# A minibinder against methylated-DNA–protein-cysteine methyltransferase

The target is a constitutive methylated-DNA–protein-cysteine methyltransferase from Alphaproteobacteria, or possibly one domain of it.

Target sequence: MNLDKTNIFGSIRTPIGIISVQEKNKKILSLNWTNRIIEPSTPLLIKTLLKIKNYFEKKKDICSIPIKLDKTDAQIKILLAIMNIPIGRFTTYGKLAKQLNTHPRFVGYTCSINPLPLIIPCHRILSVDKKIGGYSCGKGKETKLWLLKHEKIYL

Starting binder, 90 residues: MSSLSEEGFDIFFDLVLEIFDKYPEEEPQADFIGLFKALGKHHIKVDPNMTAEEYKEVAKEVKEKAKKLGLSPKEFMEKLIEEGRKILKQ

A model of the two together, with the target as the first chain:
């Protein structure tokens, strides 16, 4: 009886906590906070965690990671658009909603269910007047503020 | 105006948007974070790692819970949204 090896994890210490990523079928599916150190055991996990490390240490954007999103087509459209916002840049829920012909609250909802924070940089979406808005990950708004300051986006 | 109901978990979300139209659009993500916390207090979990099908099951759970409370799904969702706004604004 073979063990199921389709769900594999790796983690790394970062300034915002221990970050765990999940691989399945050679795609990255999720990024979550954890208390556990897990050595990456696949080339994809090693590469992904190195890119996360370089974001924190060298301010390099996290890109070219094969991902799988199990969301609706409308949600995927929003998440992929967020993925294109470069490090050091931001937009607002309203502006992104207008660009994508959708509702600002649907953008906000989609951010709240982002399975891949950092890789899909929903922290780069702000409320109007450069207010921080919500954040569902890490320590919430504290983590979002840290990431924005790291990218030199001052509110 | 395009309909979000065509994308699968559409009846639940259309209802939520209809109710949220009563409130200012100041913090769209925070509003949903608050709603999800309120849902959790009623033992209806929403998690970023859920599949699209699992989010459809959230809508069924809301309807079932509302029925048990003698409320329409809209009445129950209105209460949850008010609850969530209190949790997150305070």
């Amino acid at each position: 009886m073979n063990l199921d090896k389709t769900n594999i994890f790796g983690s790394i210490r970062t300034p915002i906590g221990i970050i765990s990523v999940q691989e399945k079928n050679k795609k990255i599916l999720s990024l979550n906070w954890t208390n556990r150190i897990i050595e990456p055991s696949t080339p994809l996990l090693i590469k992904t965690l190195l890119k996360i490390k370089n974001y924190f240490e060298k301010k390099k954007d996290i890109c070219s990671i094969p991902i799988k999103l199990d969301k609706t087509d409308a949600q995927i459209k929003i998440l992929l658009a967020i993925m294109n916002i470069p490090i050091g840049r931001f937009t607002t829920y309203g502006k992104l909603a207008k660009q994508l012909n959708t509702h600002p609250r649907f953008v906000g909802y989609t951010c709240s269910i982002n399975p891949l924070p950092l890789i899909i940089p929903c922290h780069r979406i702000l409320s109007v007047d450069k207010k921080i808005g919500g954040y569902s990950c890490g320590k919430g708004k504290e983590t979002k503020l840290w990431l924005l300051k790291h990218e030199k986006i001052y509110l | 105006m395009s309909s979000l109901s065509e994308e699968g978990f559409d009846i639940f979300f259309d209802l939520v948007l209809e109710i949220f139209d009563k409130y200012p659009e100041e913090e769209p993500q925070a509003d949903f974070i608050g709603l999800f916390k309120a849902l959790g207090k009623h033992h209806i979990k929403v998690d970023p790692n859920m599949t699209a099908e699992e989010y459809k099951e959230v809508a069924k759970e809301v309807k079932e819970k509302a029925k048990k409370l003698g409320l329409s799904p809209k009445e129950f969702m209105e209460k949850l949204i008010e609850e969530g706004r209190k949790i997150l604004k305070q």

## The site

The site centres on the target's helical stretch from Pro104 to Ile113, which presents Arg105, Phe106 and Tyr109. On one side lie Tyr93, Ser127, the Gly133–Ser136 loop and Lys141; on the other are Asn32, the Asp70–Thr72 loop and Gln75. All structures and binding effects described here are predicted by computation, not measured.

Each mutant is compared with the parent, the best design so far. Edits are always to the binder, and the contact partners named belong to the target.

## Around Arg105 and Tyr109

The first mutant combines Leu4→Glu, Glu26→Asp, Asp31→Ser and Tyr55→Glu. It ranks far higher and becomes the parent. In helix 3, Tyr55 rested against the target's Ile113, whereas Glu55 hydrogen-bonds to Gln75 and Tyr109. In helix 2, Ser31 replaces a salt bridge to Arg105 with a hydrogen bond. The two loop edits give up contact with Phe106 and a backbone hydrogen bond to Ser127. The new polar contacts may help, but no edit can be credited alone.

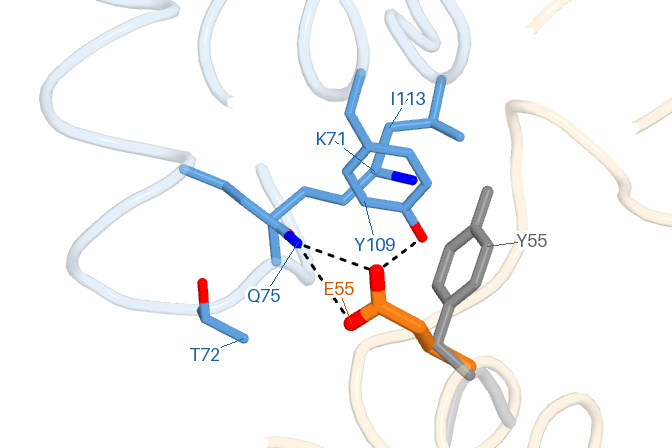
Tyr55→Glu, with the old side chain in gray, the new one in orange, and target residues including Gln75, Tyr109 and Ile113 in blue. Throughout, dashed lines are the polar contacts of just the one model drawn; the text counts only contacts that most of the models share.

With Phe13→Leu, Leu17→Asp, Glu27→Ser and Phe32→Leu, the design ranks far lower and has no reliably predicted placement. In the parent, Phe13 and Leu17 of helix 1 and Phe32 of helix 2 together cover the target's His103, Arg105, Phe106 and Tyr109, while loop residue Glu27 lies against Gly133. Shrinking two rings and adding a charge probably disrupts this hydrophobic cover.

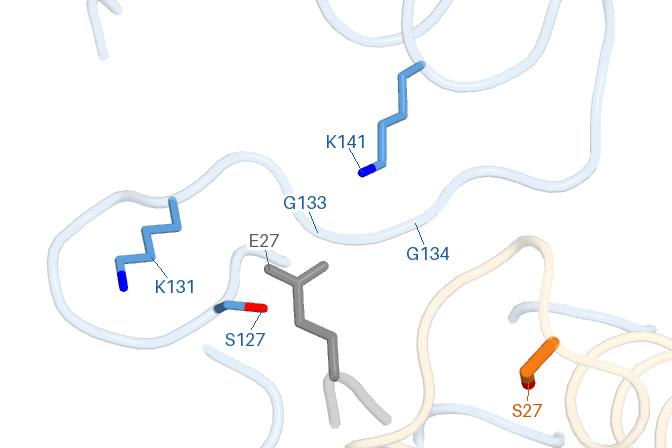
Glu27→Ser, overlaid on the parent's pose, near the target's Ser127, Gly133 and Lys141.

## The flanking loops

Glu27→Asp alone leaves the rank about level, so the parent stays. The shorter acid keeps the contact with Gly133 and adds hydrogen bonds to the target's Ser127 and the backbone of Gly134. Extra hydrogen bonds need not bring a gain, perhaps because these groups are equally well satisfied by water.

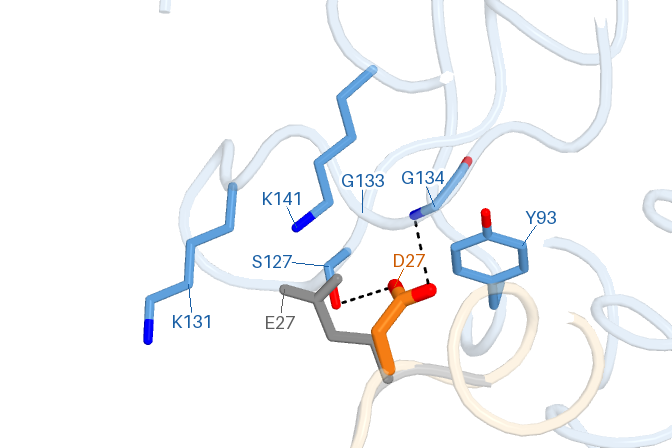
Glu27→Asp beside the target's Ser127, Gly133 and Gly134.

The pair Leu17→Val and Met50→Leu ranks lower and is dropped. Leu50, in the loop before helix 3, keeps the backbone hydrogen bond to the target's Lys71, but the shorter Val17 touches only Arg105 and loses His103. The binder's Asp21 gains a salt bridge to Arg105, while its Pro28 leaves that arginine and its Asn49 loses a hydrogen bond to the target's Asn32. These losses may outweigh the new ion pair.

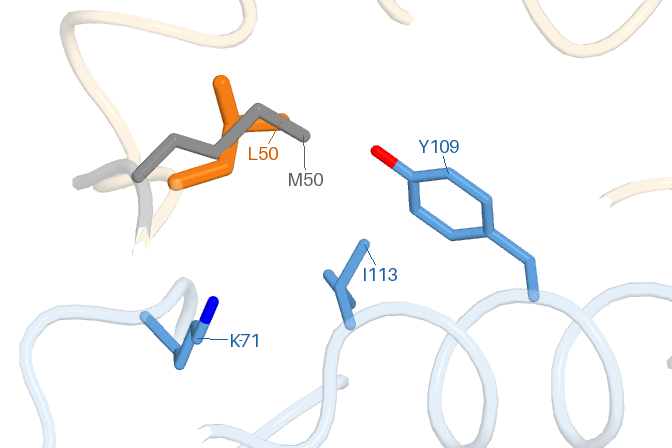
Met50→Leu with the target's Lys71, Tyr109 and Ile113.

## The Tyr93 region and the Ile113 edge

Phe13→Asp, Pro28→Lys, Gln29→Asp and Asn49→Glu together rank far lower, and the modelled complex becomes uncertain. In the parent, Pro28 fits against the target's Tyr93, Pro104 and Arg105. Gln29, at the start of helix 2, hydrogen-bonds to Tyr93 and reaches Gly108, Cys111, Ser112 and Gly134. Charges here or in place of Phe13 would probably be costly to shield from water.

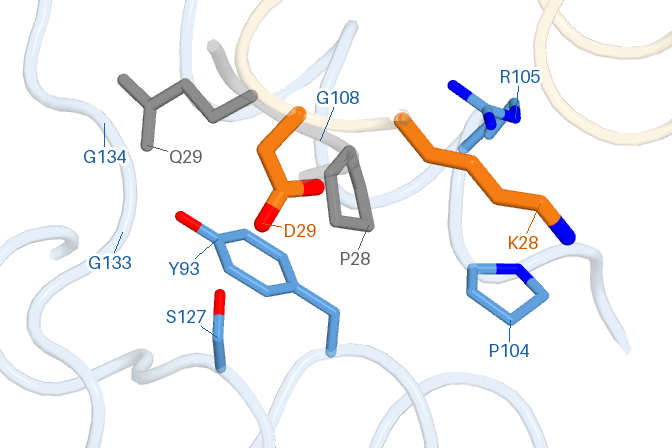
Gln29→Asp and Pro28→Lys, overlaid on the parent's pose, near the target's Tyr93, Pro104 and Arg105.

The mutant carrying Pro24→Glu, Gln29→Asn, Val46→Trp and Thr51→Ile also ranks far lower, with no dependable binding mode. Among the original loop residues, Pro24 only grazes Arg105, Val46 grazes Ile113, and Thr51 rests on Asp70. Asparagine keeps the amide of Gln29 but may be too short to reach the same partners. The bulky tryptophan is another possible cause.

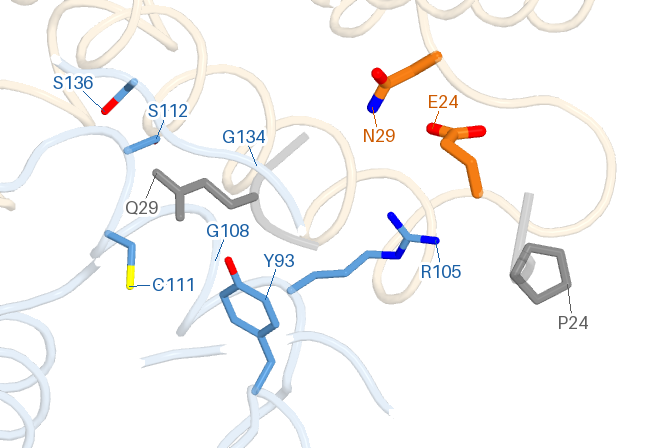
Gln29→Asn and Pro24→Glu, overlaid on the parent's pose, with the target's Tyr93, Arg105 and Ser112.

Combining Phe20→Glu, Phe36→Asn, Asn49→Asp and Ala52→Arg gives a far lower rank and no trustworthy docking. The parent's Phe20, in helix 1, lies against Arg105, and its Phe36, in helix 2, covers Tyr109, Ser112 and Ile113. Polar replacements would plausibly forfeit that packing. Ala52 of helix 3 sits backbone to backbone with the target's Asp70, where arginine may be crowded, and it would also bring positive charge near Lys71.

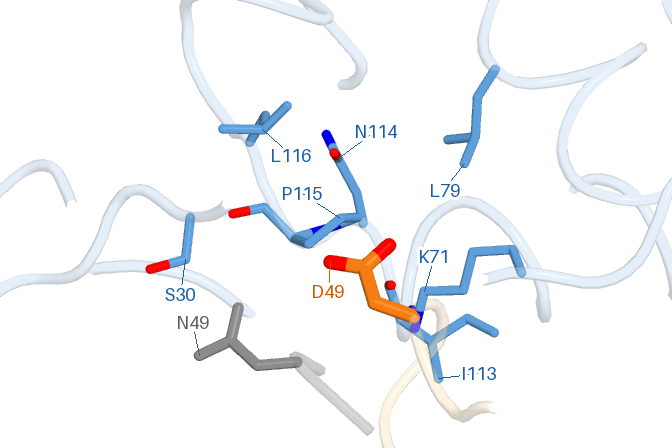
Asn49→Asp, overlaid on the parent's pose, near the target's Lys71, Ile113 and Asn114.

Glu27→Phe, Gln29→Leu, Ile33→Phe and Asn49→Ser make a mutant that ranks far lower, its position on the target unresolved. Leucine cannot supply the hydrogen bond from Gln29 to Tyr93. A ring may also fit poorly where Ile33 of helix 2 meets the target's Gly134, Tyr135 and Ser136, though the four effects cannot be separated.

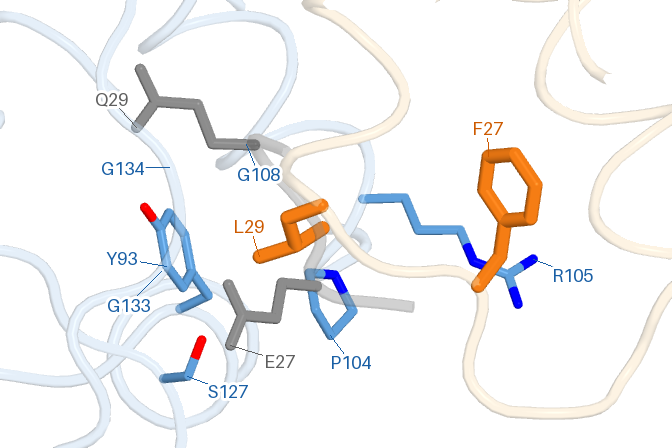
Gln29→Leu and Glu27→Phe with the target's Tyr93, Ser127, Gly133 and Gly134.

## Lys141 and the Asp70–Thr72 loop

With Asp14→Met and Ala30→Glu, the design ranks higher, and both edits pass into the new parent. Ala30, in helix 2, only brushed the target's Gly134; glutamate reaches Lys141 and forms a salt bridge, a plausible source of the gain. Position 14 in helix 1 has no lasting target contact before or after, but could act indirectly. The binder's Phe9 also settles against His103 and Phe106.

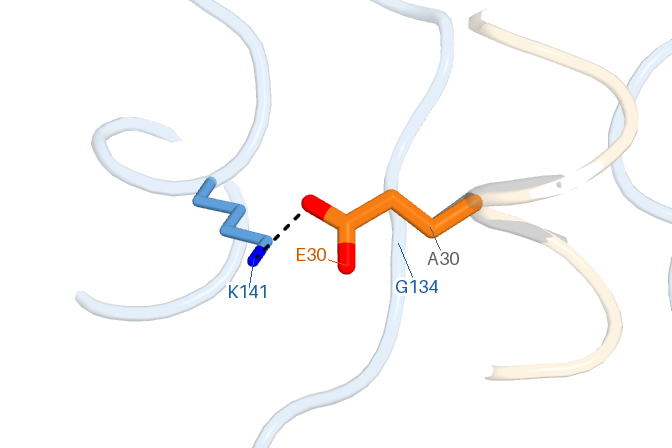
Ala30→Glu with the target's Gly134 and Lys141.

A far lower rank follows Ile33→Ala, Val46→Arg, Pro48→Tyr and Asn49→Met, and no convincing complex is predicted. Alanine removes most of the side chain that meets the target's Gly134 and Tyr135. The other edits remodel the loop in which Pro48 touches Ile113 and hydrogen-bonds through its backbone to Lys71. Losing the rigid proline may alter that loop's shape.

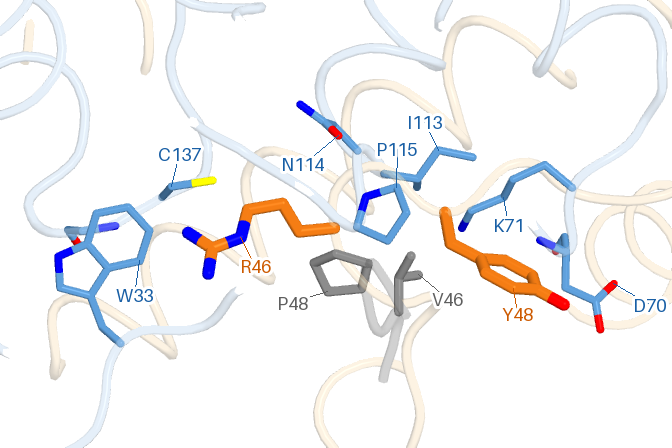
Val46→Arg and Pro48→Tyr, overlaid on the parent's pose, near the target's Lys71, Ile113 and Asn114.

Phe9→Leu, Glu30→Lys, Pro48→Phe and Ala52→Ser likewise rank far lower and leave the binding geometry in doubt. Lysine at position 30 replaces the acidic partner of the target's Lys141 with a like charge. The mutant also loses the Phe9 ring and changes two residues that meet the Asp70–Lys71 segment, so repulsion is only one candidate explanation.

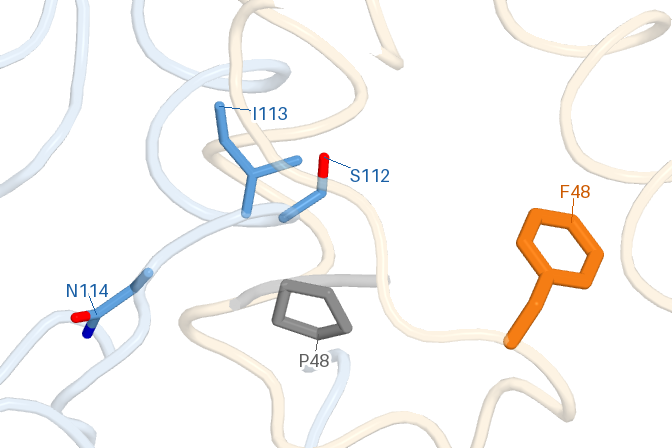
Pro48→Phe, overlaid on the parent's pose, beside the target's Ser112, Ile113 and Asn114.

## Ser127 and the Arg105–Tyr109 face

Phe20→Met with Glu27→Gln ranks about the same, and the parent is retained. Methionine still lies against the target's Arg105 and adds a backbone hydrogen bond to it, while the binder's Asp26 loses one. Gln27 hydrogen-bonds to Ser127, as Glu27 does in this parent. Neither the ring at 20 nor the charge at 27 appears essential.

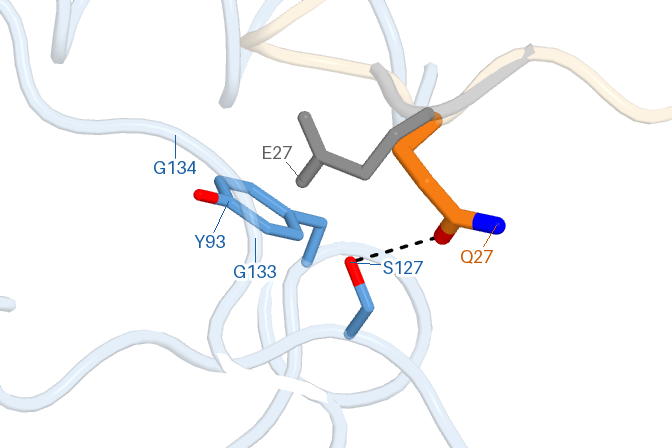
Glu27→Gln with the target's Ser127, Gly133 and Gly134.

The mutant with Phe36→Ile and Glu55→Gln ranks lower and is set aside. Ile36 only skims the target's Ser112, where the ring spanned Tyr109, Ser112 and Ile113. Gln55 keeps both hydrogen bonds, to Gln75 and Tyr109, but no longer packs against the tyrosine, and the binder's Phe9 loses His103 and Phe106. Reduced nonpolar contact is the likely cost.

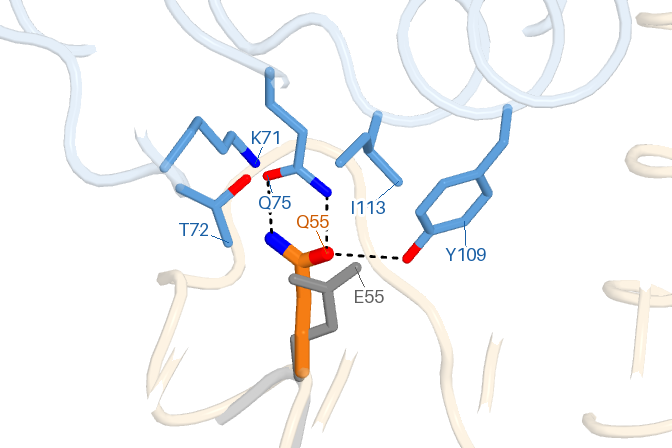
Glu55→Gln among the target's Gln75, Tyr109 and Ile113.

On its own, Glu55→Met makes no real difference to the rank and is not kept. Methionine loses both hydrogen bonds and only brushes Tyr109, but the binder's Asp10 now bonds to the target's Gln75 and Tyr109, which may compensate. Glu55 is therefore replaceable, which points towards Phe36→Ile as the likelier cause of the preceding drop.

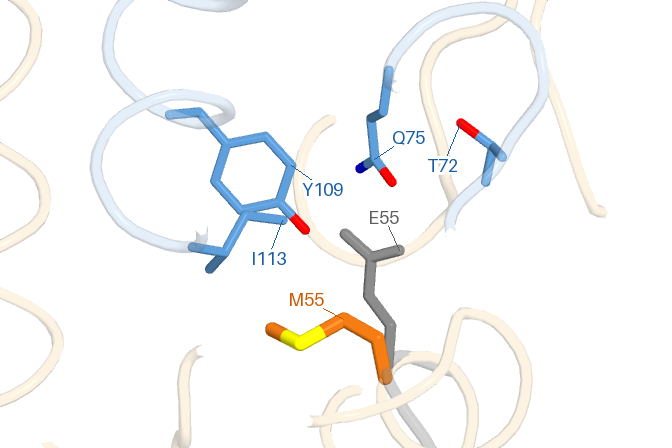
Glu55→Met near the target's Gln75, Tyr109 and Ile113.

The single edit Phe32→Ile ranks higher and is carried forward. Isoleucine meets the same target residues as the ring, Arg105 and Tyr109. Nearby, the binder's Gln29 gains a hydrogen bond to Ser112, Glu30 packs against Lys141, and Ile33 regains Ser136, although contacts to His103 and Arg105 are lost elsewhere. The compact, branched side chain may let helix 2 seat better. Leucine here was tried only alongside three other edits, so its own effect is unknown.

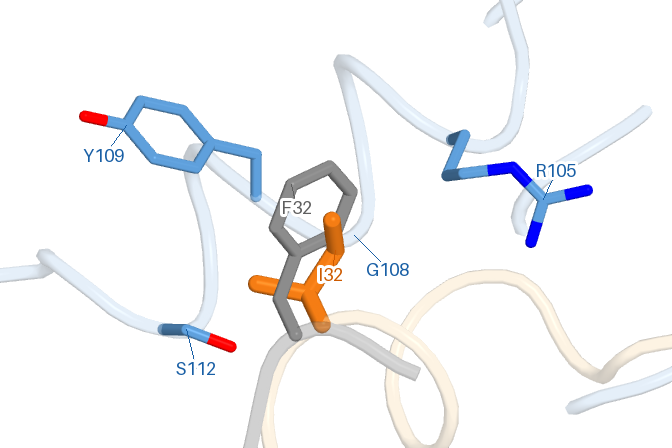
Phe32→Ile with the target's Arg105, Gly108, Tyr109 and Ser112.

## The whole interface

This last mutant is the best design overall, ranking far higher than the start with a confidently predicted interface. It carries Leu4→Glu, Asp14→Met, Glu26→Asp, Ala30→Glu, Asp31→Ser, Phe32→Ile and Tyr55→Glu.

Final sequence: MSSESEEGFDIFFMLVLEIFDKYPEDEPQESIIGLFKALGKHHIKVDPNMTAEEEKEVAKEVKEKAKKLGLSPKEFMEKLIEEGRKILKQ

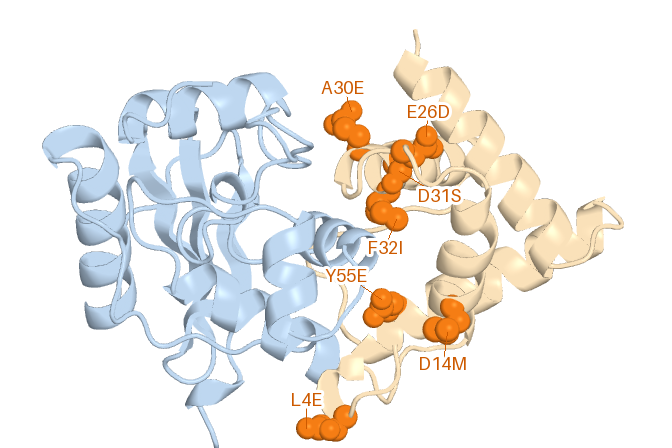
The final complex, with the target in pale blue, the binder in pale orange, and side chains that differ from the start as orange spheres.

The predictions favor a hydrophobic cover over the target's His103–Ile113 stretch, supplied by the binder's Phe13, Leu17, Phe20 or Met20, Ile32 and Phe36. Position 32 does better with isoleucine than phenylalanine, whereas position 36 appears to need its ring. Towards the target's Tyr93 and Gly134, the favored designs keep Pro28, Gln29 and Ile33, with an acid at 30 facing Lys141. On the opposite flank they keep Pro48, Asn49 and Ala52 against the target's Lys71, Asn32 and Asp70. Position 27 tolerates glutamate, aspartate or glutamine, and position 55 glutamate or methionine.

The predictions argue against polar or charged residues in the hydrophobic cover, replacing Gln29, a positive charge facing Lys141, and bulky substitutions at binder positions 46–52. These cautions come from mutants with several edits, so they apply more firmly to the combinations than to any single residue.